The target is a DUF4325 domain-containing protein from Acinetobacter, and the sequence used here may cover just one domain of it. Its binding site combines a largely hydrophobic helical surface with a strand, the loop that follows it and several acidic side chains.

Target sequence: MIKVFSLPYGDLASRTLAVPFRQMLETAFIEDKSSIIELDLKAVQSISESYADELFGILVKEFGVETVLDRMKIINADDYVLESIASVIDRRATNFC

The starting design is a helical minibinder of 93 residues: SRRRLKRRVYKTRINLVLFNFAYSNFANSPLSLARKKRSVRKMKRLLKSIKKLIGKVKKKIPKKLLRMMIKHFNLFKKQYKEAVAAYKAAAAQ

Every verdict on binding below comes from a predicted score for the interface, and the structures, too, are computed rather than measured. Each variant carries mutations in the binder and is compared with the template, meaning the best design so far. At the outset, the binder's first helix lies across the site, with further contacts from its second and third helices.

What happens when N20Y in the first helix is paired with M68E in the third?

Prediction: Binding is expected to be much weaker. In the template, N20 rests on target L69 and hydrogen bonds to K73 and the backbone of M72, while binder M68 lies against target E66. The variant cannot be placed reliably on the target. Tyrosine may be too large to reproduce the hydrogen bonds, and glutamate could repel E66, but the two effects cannot be separated.

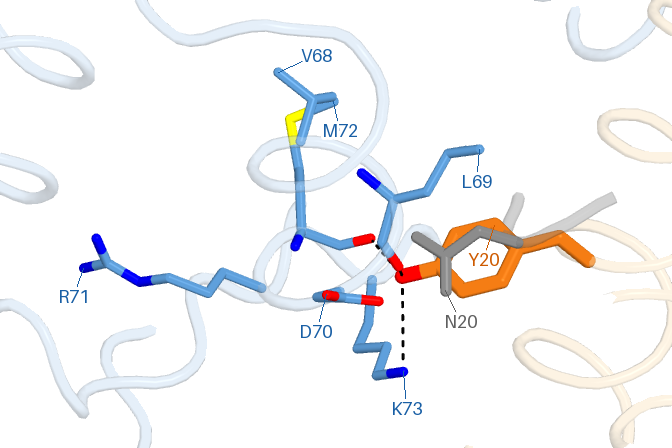
N20Y is shown with the old side chain in gray, the new one in orange and target residues, including L69, M72 and K73, in blue. Each close-up shows one of several predicted models, with close polar atoms joined by dashes; a bond that most other predictions lack is treated as absent in the text.

How does the binder fare with L18V and H72M?

Prediction: It is a far poorer predicted binder. L18 sits against target A86, which the shorter valine only grazes. H72 touches target L69 and hydrogen bonds to D70, whereas methionine loses that bond and hardly reaches L69. The binder also shifts, giving up contacts with target F96, V65 and I89, so one or both original residues may help hold it in register.

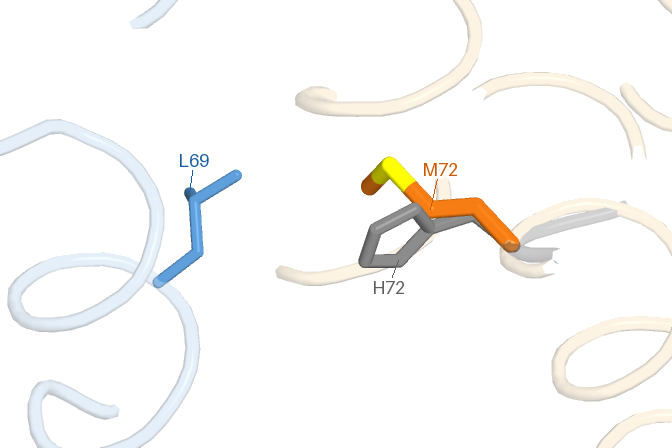
H72M is shown near target L69, with the old binder laid onto the new pose.

What do F21M and S24W do together in the first helix?

Prediction: Predicted binding is sharply reduced. F21 nestles among target F56, V68, M72 and I74, while S24 lies against target K73 and hydrogen bonds to the backbone of I74. No dependable binding arrangement emerges for the variant. Methionine may fill the hydrophobic pocket less well than a ring, and tryptophan probably needs more room than the strand allows.

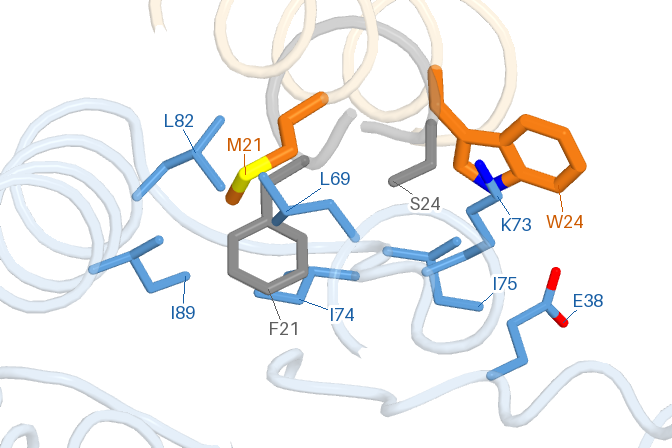
F21M and S24W appear with target residues including K73, I74, I75 and I89.

What about K11Y with S24F?

Prediction: This variant is far inferior by the score, and its position on the target is uncertain. Tyrosine lacks the charge that lets K11 form a salt bridge with target D90. Phenylalanine replaces the small hydroxyl-bearing side chain beside the target strand with a bulky ring. Either change could be responsible.

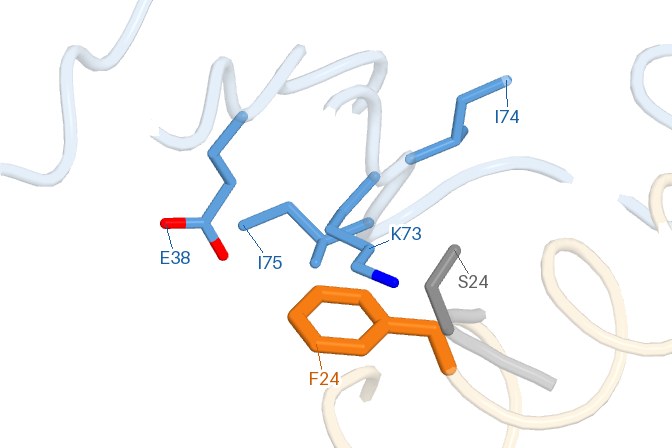
S24F is shown with target E38, K73, I74 and I75.

How does K11L combine with F76Y in the third helix?

Prediction: The pair makes a much poorer predicted binder. The salt bridge from K11 to target D90 disappears, as does the contact between F76 and target L69, and neither replacement finds a lasting partner. The binder moves, carrying its R13 from target V65 to D90. Losing anchors on two helices at once may be what lets it slide.

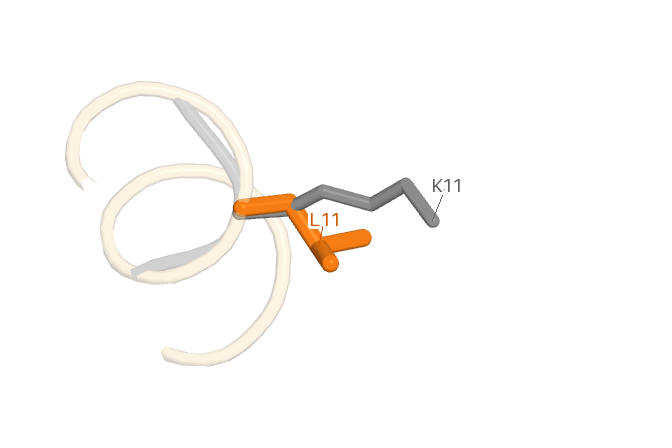
K11L is shown with the old binder laid onto the new pose and no target residue near enough to draw.

What follows from V17N and S24I?

Prediction: Much weaker binding is expected, and the complex cannot be modelled with confidence. V17 normally meets a hydrophobic patch of target V65, V68 and L69, where an asparagine amide would probably lack hydrogen-bond partners. S24I makes the opposite exchange, putting a branched hydrocarbon where serine bonds to the target backbone. Both look like mismatches in polarity.

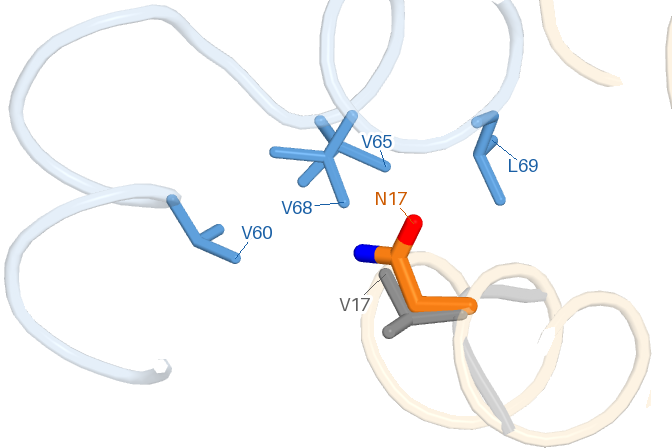
V17N is shown near target V60, V65, V68 and L69, with the variant laid onto the earlier design's pose.

How does the end of the first helix respond to N25L and N28Y?

Prediction: Predicted binding falls steeply. N25 hydrogen bonds to the target backbone at I74, N76 and A77, and N28 leans on target I75. The I74 bond uses the binder's own backbone, but leucine could not replace any bonds made by the asparagine side chain. Tyrosine adds bulk too, although without a reliable pose its role is unclear.

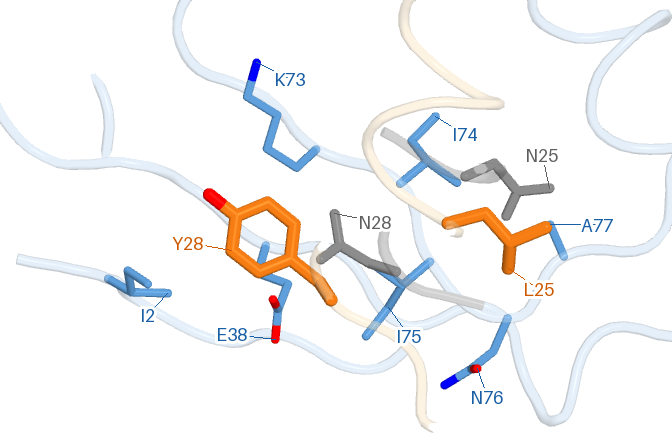
N25L and N28Y appear with target residues including I74, I75, N76 and A77.

What does L18H do on its own?

Prediction: It gives a better predicted binder. Histidine keeps leucine's contact with target A86 and also reaches E83, so a polar ring may suit this acidic border of the site. Elsewhere, binder Y10 gains target T94, and binder I14 trades target I89 for A86 and S87, while some other packing is lost. L18H is carried forward in the new template.

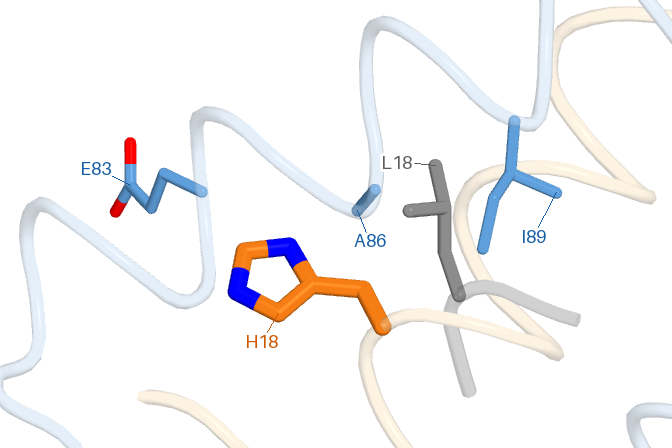
L18H is shown with target E83, A86 and I89.

What happens when R13N and V17L are added?

Prediction: Predicted binding is improved. In the current template, R13 hydrogen bonds to the backbone of target A93, and V17 touches target L69 and I89. Afterward, N13 rests on target V65, and L17 spreads across target V60, V65, V68 and L69. The longer leucine plausibly fills this hydrophobic patch better, though neither mutation is tested alone. Both join the template.

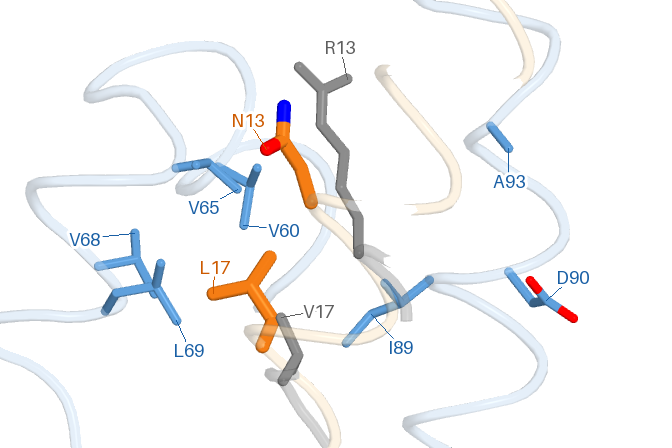
V17L and R13N appear with target residues including V60, V65, V68, L69 and A93.

How does F21G fare alongside R35Q in the second helix?

Prediction: The variant is far inferior by the score. Glycine removes the ring that sits against target M72 and I74, and it also tends to destabilize helices. R35 hydrogen bonds to the backbone of target A77 and forms a salt bridge with D79, a charge pairing that glutamine cannot supply. With no trustworthy complex to inspect, both losses remain plausible causes.

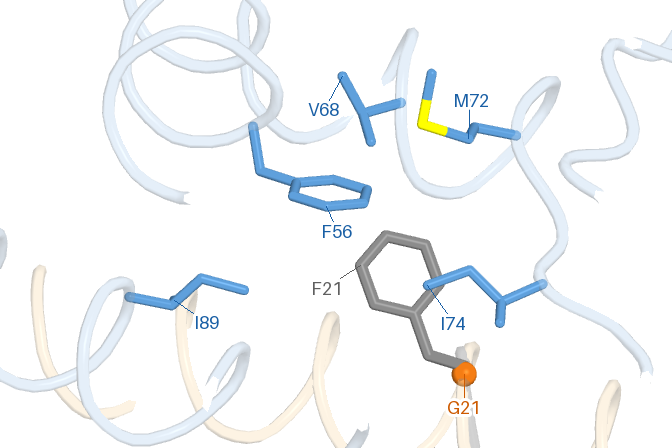
F21G is shown near target F56, M72 and I74, with the variant laid onto the earlier design's pose.

What is the effect of L16W with N25V?

Prediction: This is expected to be a much weaker binder, and it finds no convincing pose. Tryptophan may be too bulky where L16 meets target L69. Valine is poorly suited to helices and has no amide to offer the target backbone at N76 and A77. That echoes the N25L variant, though again a second mutation clouds the comparison.

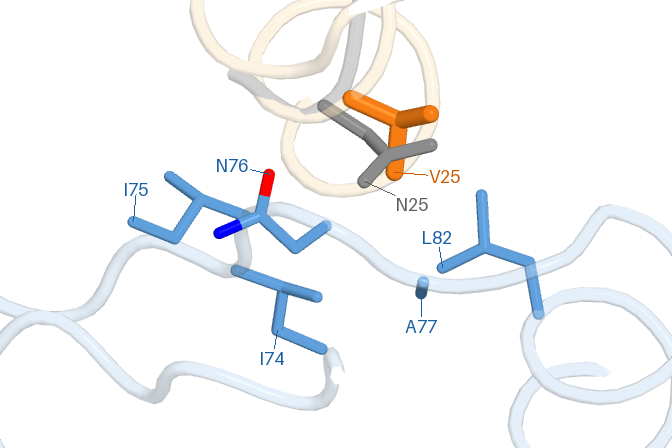
N25V is shown near target I74, N76, A77 and L82, with the variant laid onto the earlier design's pose.

And L16M with S24V?

Prediction: Predicted binding is greatly reduced, leaving the binder's placement unresolved. Methionine preserves the hydrophobic character of the residue facing target L69. Valine is only modestly larger than serine but has no hydroxyl for the backbone of target I74. Every replacement of S24 so far adds bulk and removes that group, which suggests a shared cause without proving it.

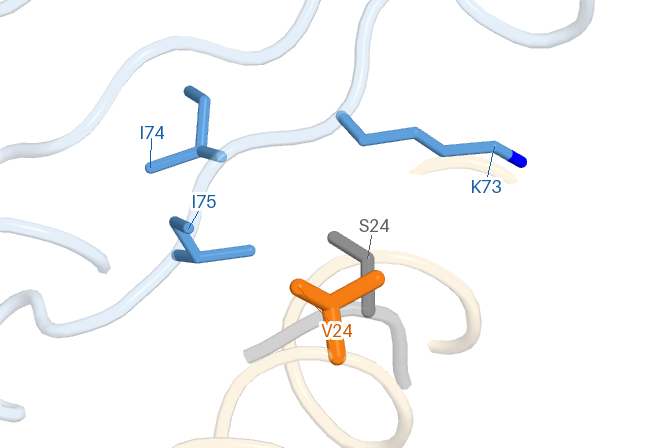
S24V is shown with target K73, I74 and I75.

What do two tyrosines, F21Y and K71Y, bring?

Prediction: They make a far poorer predicted binder, whose contacts cannot be assigned reliably. In the template, K71 only brushes target E66 and D70, whereas F21 is seated against target M72 and I74. An extra hydroxyl may be hard to accommodate in that hydrophobic pocket, although a penalty from K71Y cannot be excluded.

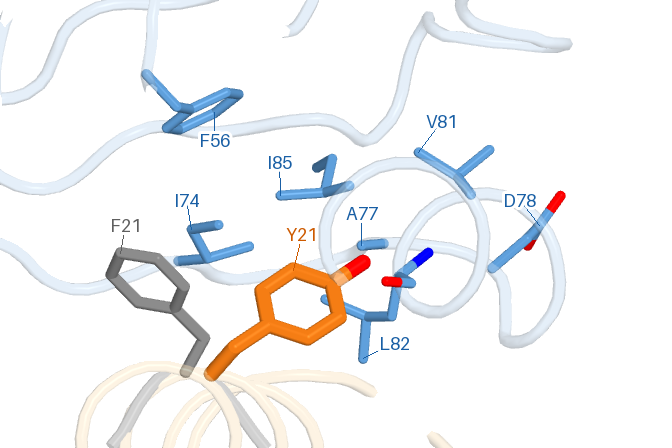
F21Y is shown near target F56, I74, A77 and L82, with the variant laid onto the earlier design's pose.

How do L17M and H72L compare with the template?

Prediction: They are much inferior by the score and yield no well-defined complex. Flexible methionine may fit less snugly than L17 among target V60, V65, V68 and L69. Leucine at binder position 72 could still suit target L69 but, like the earlier methionine there, cannot make histidine's hydrogen bond to D70.

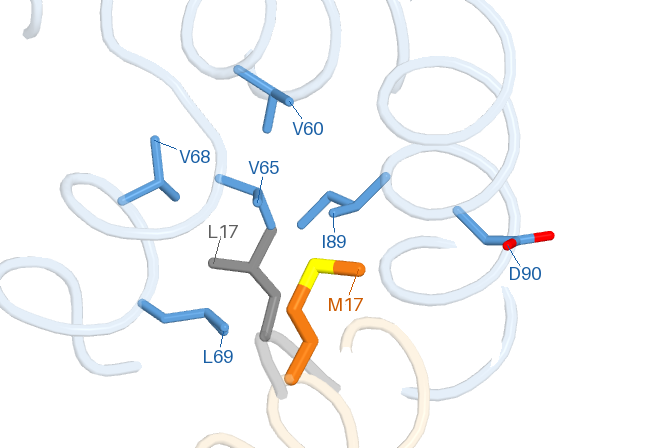
L17M appears with target residues including V60, V65, V68 and L69.

What does the single mutation F76R do?

Prediction: Binding is expected to be far weaker. Phenylalanine lies against target L69, while arginine makes only glancing contact. Its neighbors in the third helix suffer too, with M68 and H72 losing their packing against target E66 and L69, respectively. New contacts from the first helix do not compensate. Together with the F76Y variant, this suggests that a fully nonpolar ring helps seat the third helix.

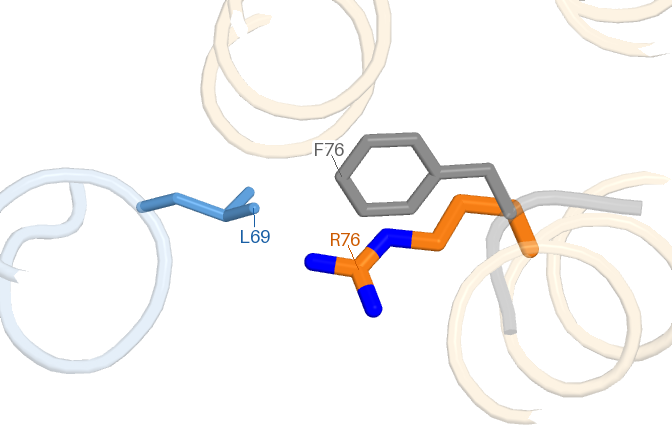
F76R is shown with target L69.

What comes of combining F21M and R35L?

Prediction: The result is a much poorer predicted binder with no clear docking position. Methionine again replaces the ring beside target M72 and I74, and leucine removes the charge that pairs with target D79. Since R35 has changed only alongside F21, the value of its salt bridge remains uncertain.

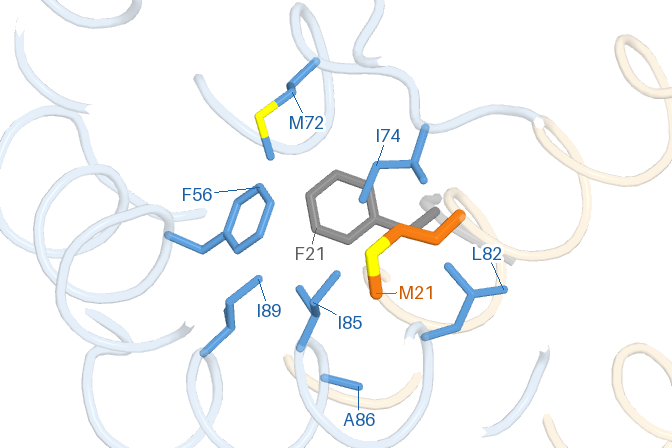
F21M appears with target residues including F56, M72, I74 and I89.

What difference does K11R make?

Prediction: Predicted binding is essentially unchanged. Lysine forms a salt bridge with target D90, whereas arginine only skims D90 and A93. Keeping a positive charge nearby may be enough, or the bridge may contribute little. The template retains K11.

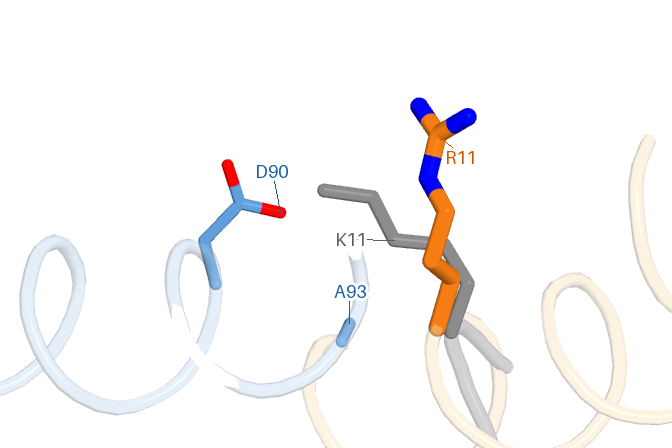
K11R is shown with target D90 and A93.

How does the first helix respond to Y10R and I14A?

Prediction: This variant is far superior by the score. R10 keeps tyrosine's contacts with target A93 and F96, adds C97 and hydrogen bonds to the backbone of F96. A14 still touches target I89, which binder L17 now reaches as well. Arginine's long, bond-donating side chain may suit the end of the target helix, while alanine may allow a closer fit. The credit cannot be divided between them, and both enter the template.

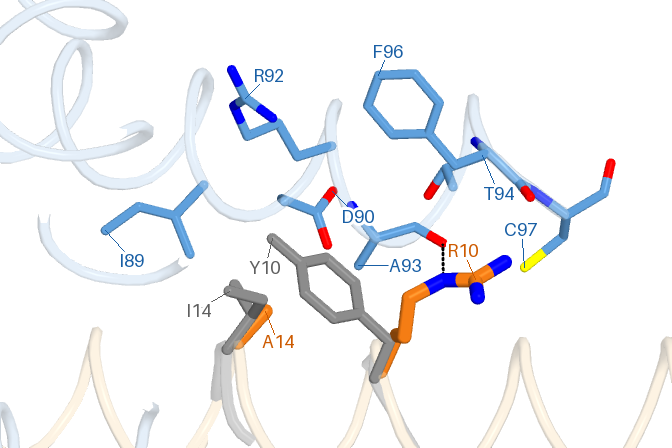
Y10R and I14A appear with target residues including I89, A93, F96 and C97.

What does K71T do in the third helix?

Prediction: It is about level with the template by the score. Lysine's faint contacts with target E66 and D70 give way to no consistent contact for threonine, as might be expected of a peripheral position. K71 stays in the template.

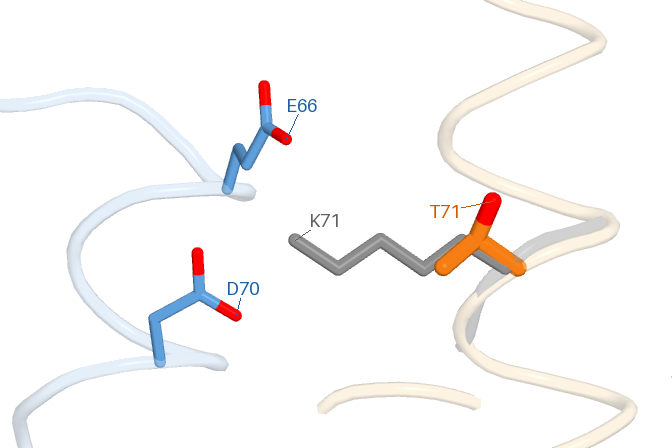
K71T is shown with target E66 and D70.

The best design overall carries Y10R, R13N, I14A, V17L and L18H. It is a far better predicted binder than the start, and its interface is modelled with confidence.

Final sequence: SRRRLKRRVRKTNANLLHFNFAYSNFANSPLSLARKKRSVRKMKRLLKSIKKLIGKVKKKIPKKLLRMMIKHFNLFKKQYKEAVAAYKAAAAQ

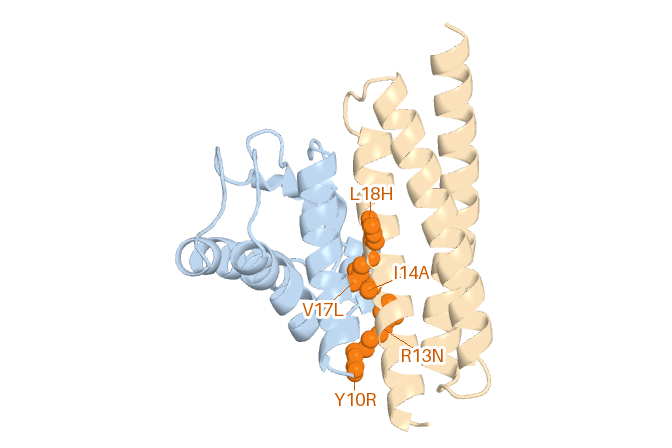
The whole final complex is shown with the target in pale blue, the binder in pale orange and the side chains that differ from the start as orange spheres.

For this target, the predictions favor a first helix with a closely fitted hydrophobic center. That means leucine at binder position 17 for the patch around target V65 and L69, with L16 alongside, and phenylalanine at 21 against target M72, I74 and I89. Along the same helix, they favor arginine at 10 paired with a small alanine at 14, asparagine at 13 in the company of L17, and histidine at 18 near target A86.

Facing the target's strand and loop, the preferred binder residues are compact and polar: N20, S24 and N25, all hydrogen bonded to the target backbone. On the third helix, the predictions favor nonpolar F76 against target L69 and hydrogen-bonding H72 beside target D70. The best design also meets the acidic rim with positive charges, pairing binder K11 with target D90, R35 and R38 with target D79, and K42 with target E83. Binder position 11 tolerates arginine, and 71 tolerates threonine.

The clearest thing to avoid is arginine at binder position 76. The other warnings rest on paired mutations and are less certain individually: the predictions disfavor bulky or hydrophobic replacements at 20, 24 and 25, removing or hydroxylating the ring at 21, a polar side chain at 17, and giving up the hydrogen bond at 72.